A binder for this site has to solve a mixed chemical problem. Exposed methionine, isoleucine and leucine side chains lie close to serines, an arginine and backbone groups that can form hydrogen bonds, so the binder must cover greasy surface without stranding polar atoms. The target is a STAS domain-containing protein from Bacteroidales, possibly a single domain of it, and the starting binder is a helical miniprotein of 84 residues.

Target sequence: MDNQFTVQQDGNMLSIVLGEQLTTNNAPALMEELNQYKGKGIEKVVFDATKLAYIASSGIRTIIFAKQKLGGNPVIEFVNCGADIRSVFEMTGLQNYISFVSK

Starting binder: SKLREYVRITREFLRELRRFVREVMRRARTRRQREKLRRLRRGAIRRALQILRQALERGETVEELRQDAEDLMEIVRFVFEAVL

Backbone model:
């Protein structure tokens, strides 16, 4: 399973491209990289979930980290998120903190 | 065995979940807060068990399952406390 991700800043937006999974194997590294963007005026975080097939609770915590710890209470967007991934967010009650966008 | 450890992790998680839900319900100050927390509480155990079961079925190790249970508890705290 593809565990890679990329993080890129574009102005006040943070763009994150996810691989096939976000789990205990790669979520700590993503969270550590996101920590570098604290206080940098991030207003929006976009997760490109086109490839994303599985997210574990550790992966979900990266969304909470982005919402609570970056500063500025950024808008969280998931792009091309599959129904199975949406269902996980709904089961945890996080759907009200996330915008799901199709492109 | 892995199944025995999964059961142990799940029992510990449920104990912590029940304790936390009891505590957060006590902190509600308004009828609106209590109603929202009751809605979140309804099915919380079932949904949490489903998430942990999916992790087991995906082949997570005991260490990964333990970490996921801890992370799930933090997600639960965030969601419930946001009501207050």
């Amino acid at each position: 399973m593809d565990n890679q991700f990329t993080v890129q800043q574009d102005g006040n937006m943070l763009s994150i491209v996810l691989g096939e999974q976000l789990t205990t194997n790669n979520a700590p590294a993503l969270m550590e990289e996101l920590n570098q963007y604290k206080g940098k005026g991030i207003e929006k975080v976009v997760f490109d979930a086109t490839k994303l097939a599985y997210i574990a609770s550790s992966g979900i915590r990266t969304i909470i980290f982005a919402k609570q710890k970056l500063g500025g209470n950024p808008v969280i967007e998931f792009v091309n998120c599959g129904a199975d991934i949406r269902s996980v967010f709904e089961m945890t009650g996080l759907q009200n903190y996330i915008s799901f966008v199709s492109k | 065995s892995k199944l025995r450890e999964y059961v142990r992790i799940t029992r510990e998680f449920l104990r912590e979940l029940r304790r936390f839900v009891r505590e957060v319900m006590r902190r509600a100050r308004t009828r609106r807060q209590r109603e929202k927390l009751r809605r979140l509480r309804r099915g919380a155990i079932r949904r949490a068990l489903q998430i942990l079961r999916q992790a087991l079925e995906r082949g997570e190790t005991v260490e990964e399952l333990r970490q996921d249970a801890e992370d799930l508890m933090e997600i639960v705290r965030f969601v419930f406390e946001a009501v207050l």

All structures here are predictions, and every effect on binding is computed from them, not measured. Each candidate is made from the current lead, the best design up to that point, and compared with it.

Q: What happens with Gln50→Leu, in the binder's second helix?

A: Predicted affinity is higher. Both side chains rest against the target's Met91, but leucine offers a purely hydrocarbon surface, which probably suits the nonpolar methionine better than an amide does. This candidate becomes the current lead.

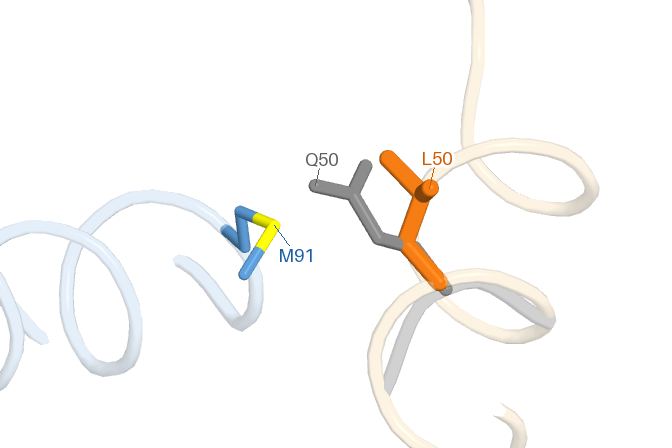
Gln50→Leu beside target Met91, with the old side chain gray, the new one orange and target residues blue. Dashes in these pictures mark polar contacts in a single prediction; the text counts only contacts that most of the models share.

Q: How does Val79→Ile, in the third helix, fare?

A: Predicted binding is much weaker. Valine fits against the target's Gly93 and Leu94, whereas isoleucine keeps Leu94 and trades Gly93 for Tyr97. Farther off, binder Asp68 loses its hydrogen bonds to target Ser58, suggesting that the extra bulk shifts the helix. Valine stays.

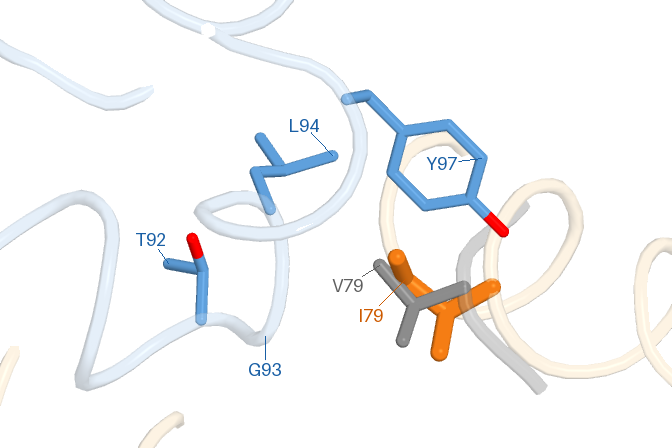
Val79→Ile with target Thr92, Gly93, Leu94 and Tyr97.

Q: What does Ile75→Gln do in the middle of the third helix?

A: The candidate ranks about the same. Isoleucine touches the target's Ser57, Ile60, Arg61, Ile64, Thr92 and Leu94. Glutamine keeps the packing against Ile60 and Ile64 and hydrogen-bonds to the Ser57 backbone, while binder Arg47 switches its backbone partner from target Met91 to Ile55. Polar gains may balance the lost packing, and the lead is unchanged.

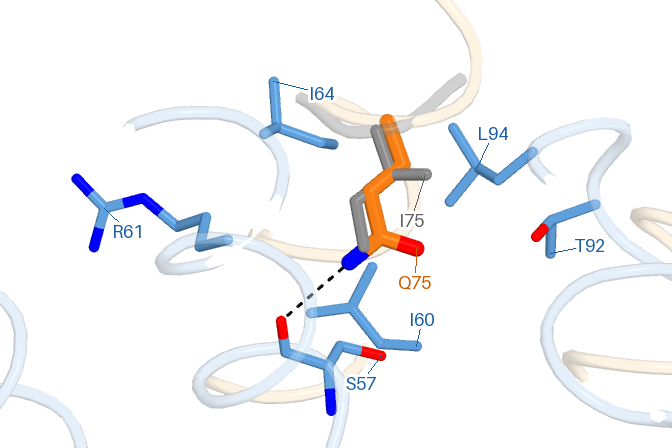
Ile75→Gln among target Ser57, Ile60, Arg61, Ile64, Thr92 and Leu94.

Q: What follows from Phe78→Ser, about a turn farther along?

A: The change is expected to reduce affinity sharply. The phenyl ring lies against the target's Ile64, Gln68, Leu94 and Tyr97, a patch that serine only grazes. A small polar group probably leaves this largely hydrophobic surface uncovered, so phenylalanine is retained.

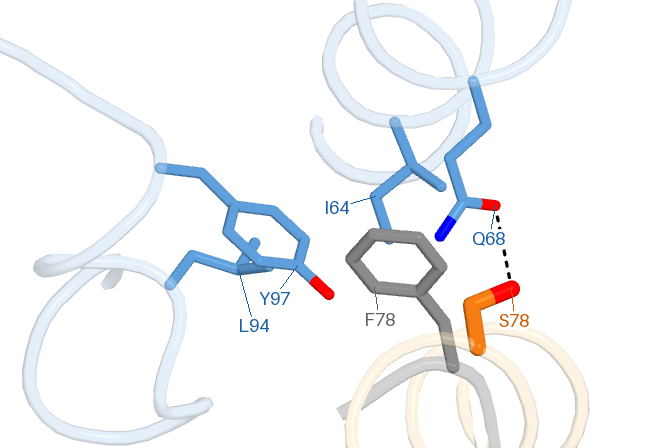
Phe78→Ser facing target Ile64, Gln68, Leu94 and Tyr97.

Q: And Ala55→Val, in the second helix?

A: Predicted affinity is lower, and alanine stays. Either residue merely brushes target Tyr54. With valine, hydrogen bonds from binder Glu60 to Tyr54 and from binder Asp68 to target Ser58 disappear, although Asp68 gains one to Ser57. The branched side chain may disturb how the helices sit.

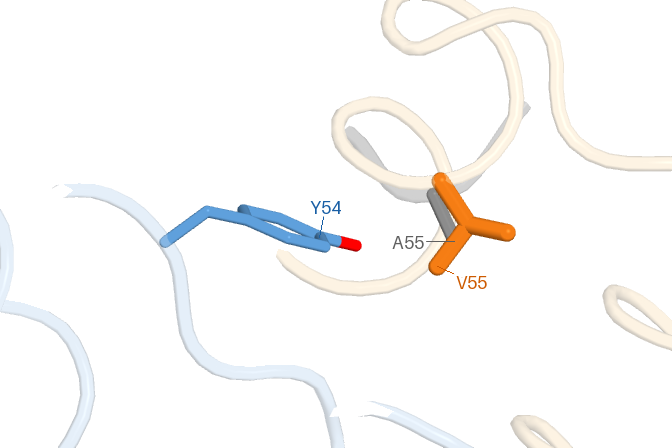
Ala55→Val near target Tyr54.

Q: How does Phe78→Ile compare with the current lead?

A: It ranks far worse and is dropped. Isoleucine still meets the target's Ile64 and Gln68 but misses Leu94 and Tyr97, and binder Ile51, Glu60 and Gln67 lose contacts too. In this pose, hydrophobicity without the ring's reach seems insufficient.

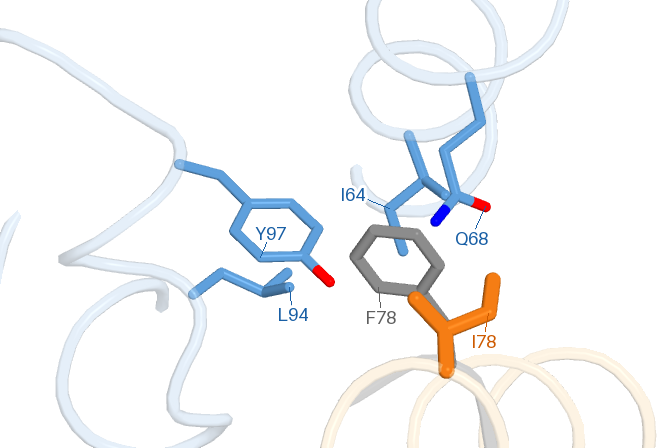
Phe78→Ile with target Ile64, Gln68, Leu94 and Tyr97.

Q: What is the effect of Asp71→Glu, in the third helix?

A: Predicted binding weakens greatly. Both acids lie against the target's Ser57 and Ser58 and form a salt bridge with Arg61, but the hydrogen bond to Ser58 moves to its backbone. Binder Glu74 gains a salt bridge to Arg61, while binder Glu60, Gln67 and Asp68 each lose a contact. The extra methylene may upset the spacing of this polar network. Aspartate remains.

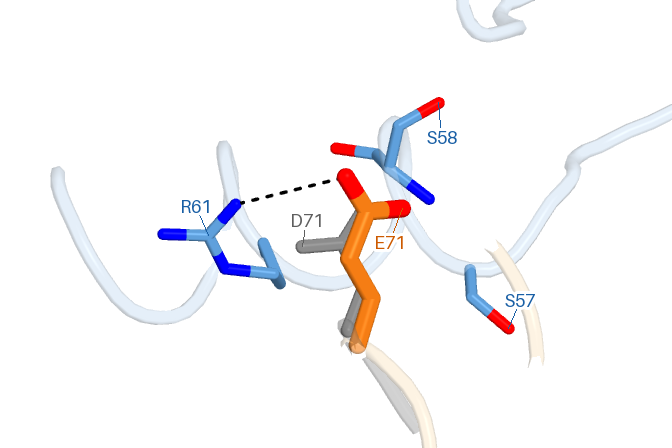
Asp71→Glu beside target Ser57, Ser58 and Arg61.

Q: Where does Ile75→Phe leave the design?

A: It is far inferior by the score, and is set aside. No reliable bound arrangement emerges, so there are no new contacts to read. Plausibly the ring is too large for the space isoleucine fills between the target's Ile60, Ile64 and Leu94.

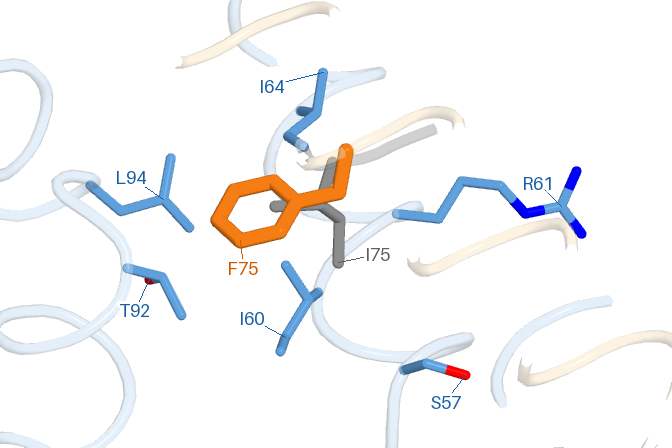
Ile75→Phe with target Ser57, Ile60, Arg61, Ile64, Thr92 and Leu94.

Q: What comes of Val79→Leu?

A: Predicted affinity is much lower. Leucine keeps target Leu94 but, like isoleucine, loses Gly93. Binder Ala82 now reaches target Tyr97, while binder Glu60 and Asp68 give up contacts at the other end of the site. Both larger residues seem to spoil the close approach to the glycine, and valine is kept.

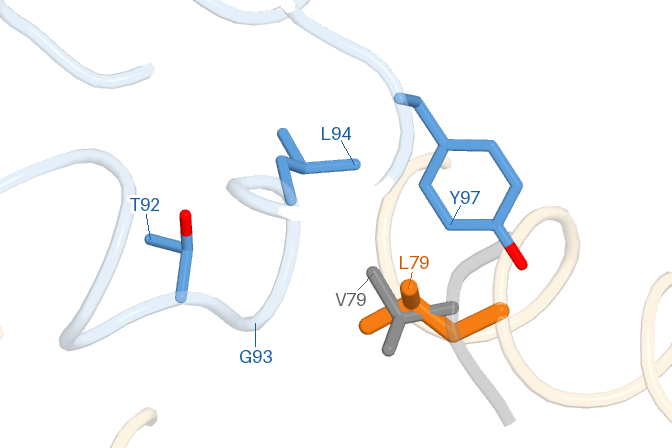
Val79→Leu against target Thr92, Gly93, Leu94 and Tyr97.

Q: How is Gln54→Asp, in the binder's second helix, received?

A: It ranks worse, so glutamine stays. Glutamine lightly touches the target's Tyr54 and Val88, and aspartate only Tyr54. These faint contacts explain little, though a short, charged side chain may be unwelcome beside nonpolar surface.

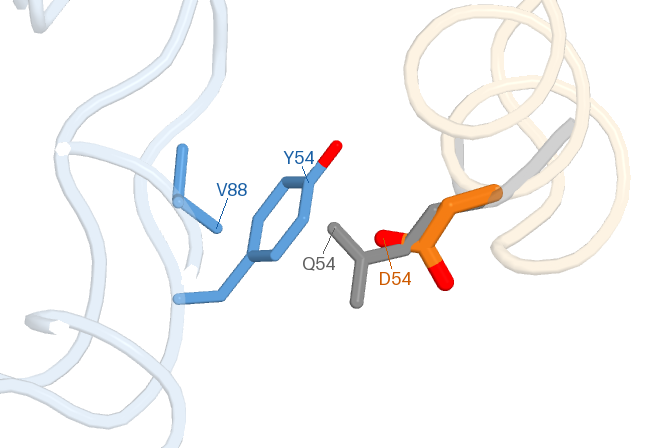
Binder Gln54→Asp near target Tyr54 and Val88.

Q: What does Ile75→Asn bring?

A: Predicted binding is stronger, making this the current lead. Like glutamine, asparagine gives up some of isoleucine's packing, keeps the target's Ile60 and Ile64, and hydrogen-bonds to the Ser57 backbone. Binder Arg47 again turns to the backbone of target Ile55 and touches Val88, and binder Asp68 gains a hydrogen bond to Ser57. Since glutamine makes the same direct contacts without improving the ranking, the shorter amide may simply fit more comfortably.

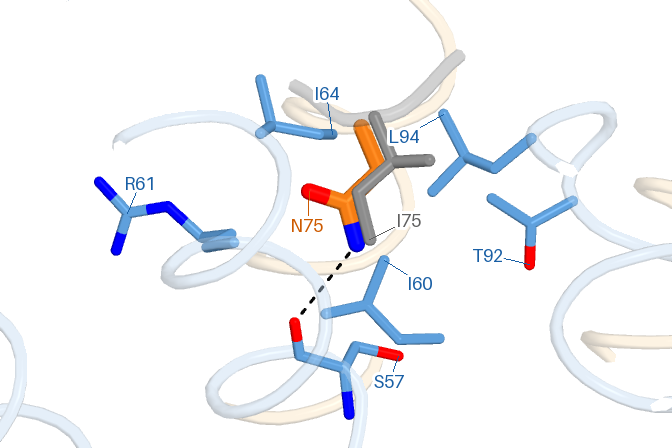
Ile75→Asn among target Ser57, Ile60, Arg61, Ile64, Thr92 and Leu94.

Q: What about Gly43→Thr, in the second helix?

A: A large drop in affinity is predicted. Glycine just skims target Met91, and threonine makes no lasting contact with the target. Binder Arg47 loses its hold on the target's Ile55 and Val88, although binder Ile51 and Gln67 regain contacts. The added side chain may displace this helix, so glycine remains.

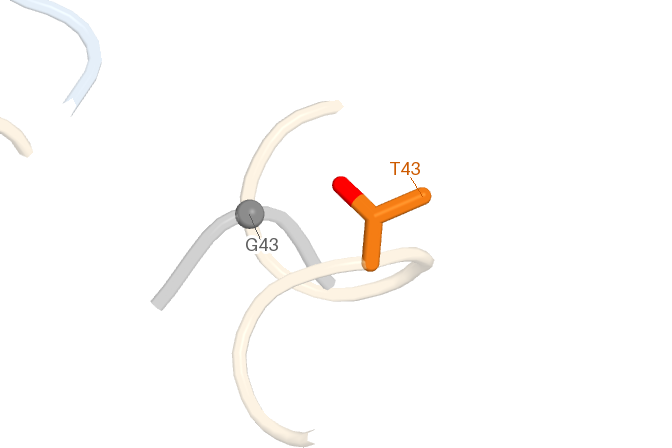
Gly43→Thr, with the old binder laid onto the new pose and no target residue close enough to be drawn.

Q: How does Leu72→Asn, in the third helix, turn out?

A: It is expected to enhance affinity and becomes the current lead. Both residues sit at the fringe of target Ser57, and the only new contact is binder Asp68 settling against that serine. A polar neighbour may suit this hydrogen-bonded region, but the contacts offer only a thin explanation.

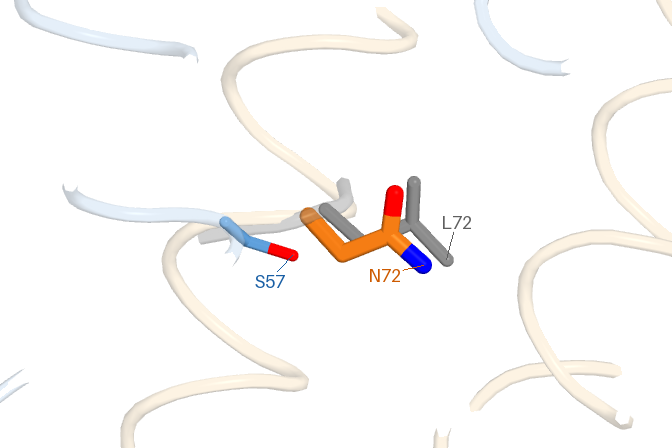
Leu72→Asn near target Ser57.

Q: What does the charge reversal Glu64→Arg, early in the third helix, do?

A: Predicted affinity is essentially unchanged. Either side chain hydrogen-bonds to target Asn25, whose neutral amide can both donate and accept, which may explain the indifference to charge. Binder Glu60 loses its bond to target Tyr54. The lead keeps glutamate.

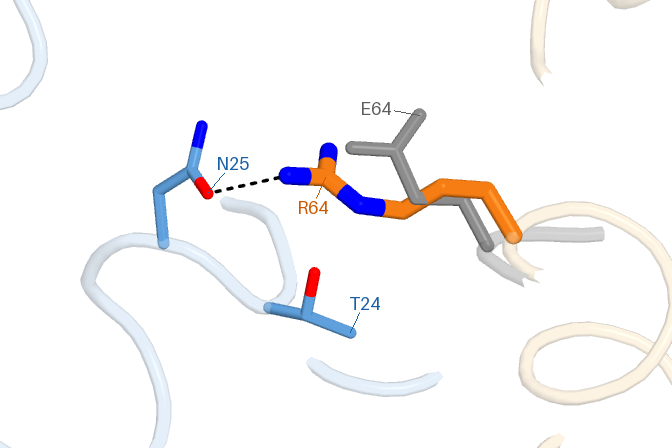
Binder Glu64→Arg with target Thr24 and Asn25.

Q: How does Phe78→Ile fare now that the lead carries Asn75 and Asn72?

A: This time it ranks about level. In this lead the ring lies against only the target's Ile64 and Gln68, and isoleucine retains Ile64. With Leu94 and Tyr97 already out of close contact, there is probably less to lose, so the cost of a change can depend on the design around it. Phenylalanine stays.

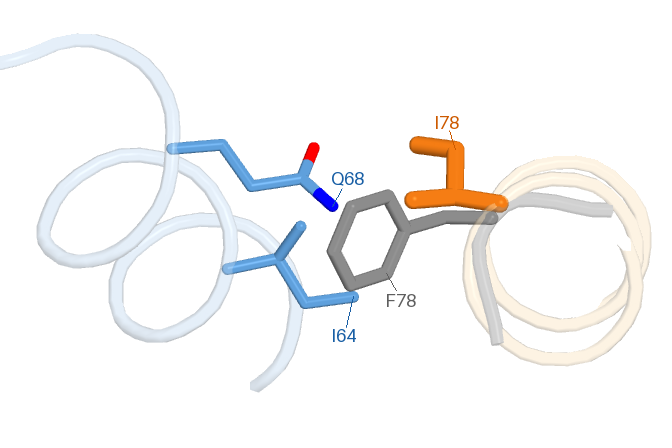
Phe78→Ile beside target Ile64 and Gln68.

Q: What results from Arg47→His, in the second helix?

A: Predicted binding is much the same. Histidine gives up arginine's hydrogen bond to the backbone of target Ile55, but keeps Val88 and Met91 and adds Thr92. Binder Leu50 loses touch with Met91, while binder Asn75 gains target Arg61. The exchanges appear to cancel, and arginine is retained.

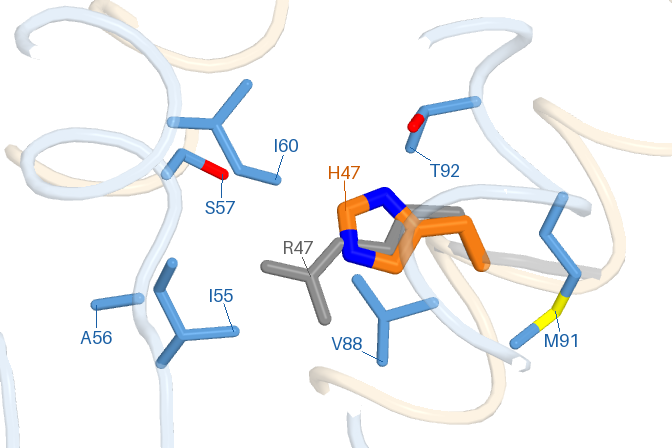
Arg47→His with target Ile55, Ala56, Ser57, Ile60, Val88, Met91 and Thr92.

Q: And Arg46→Glu, next door on the same helix?

A: The two designs are comparable by the score. Both residues lean on target Met91, probably through their methylene groups, so the charge at the tip seems to matter little. Binder Arg47 gains a hydrogen bond to target Ser57, while binder Asp68 loses its packing there. The change is not carried forward.

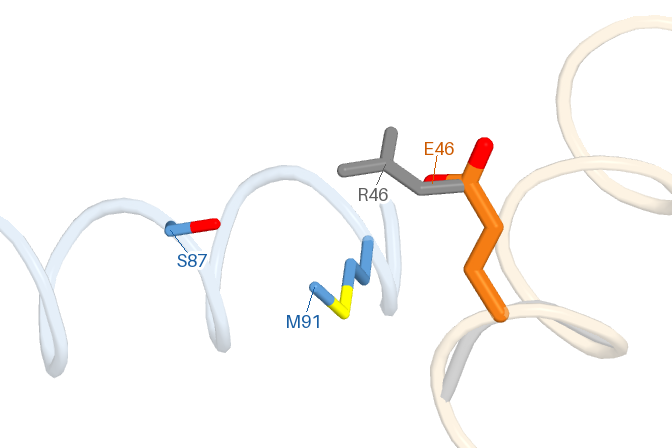
Arg46→Glu near target Ser87 and Met91.

The best design overall combines Gln50→Leu, Ile75→Asn and Leu72→Asn. It ranks far better than the starting binder, and its interface is predicted with confidence.

Final binder: SKLREYVRITREFLRELRRFVREVMRRARTRRQREKLRRLRRGAIRRALLILRQALERGETVEELRQDAEDNMENVRFVFEAVL

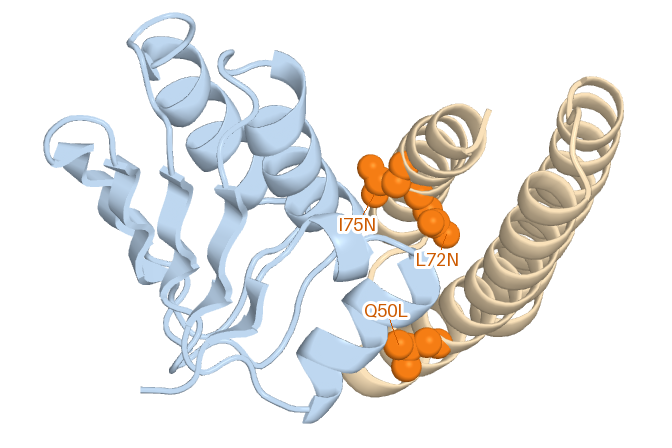
The final complex, with the target pale blue, the binder pale orange and the side chains that differ from the start as orange spheres.

The predictions favor a binder that matches this target's chemistry patch by patch. Around target Ser57, Ser58 and Arg61, they favor short polar side chains on the binder: aspartate at 71 for the salt bridge, asparagine at 75 for the Ser57 backbone, and asparagine at 72 alongside. Binder Asp68 also hydrogen-bonds to Ser57, though it is never varied. Target Met91 is suited by a nonpolar partner, leucine at binder position 50, supported by Arg46 and Arg47. Target Ile64 calls for a substantial hydrophobic residue at 78, with phenylalanine the safer choice, and target Gly93 and Leu94 for a compact valine at 79.

At the rim, binder Gln54, Arg58 and Glu60 surround target Tyr54, and binder position 64 reaches target Asn25. Charge reversal is tolerated at binder positions 46 and 64, as is histidine at 47. The predictions argue against added bulk at binder positions 43, 55 and 79, a longer acid at 71, phenylalanine at 75, serine at 78 and aspartate at 54. Even where a residue hardly touches the target, its size can matter.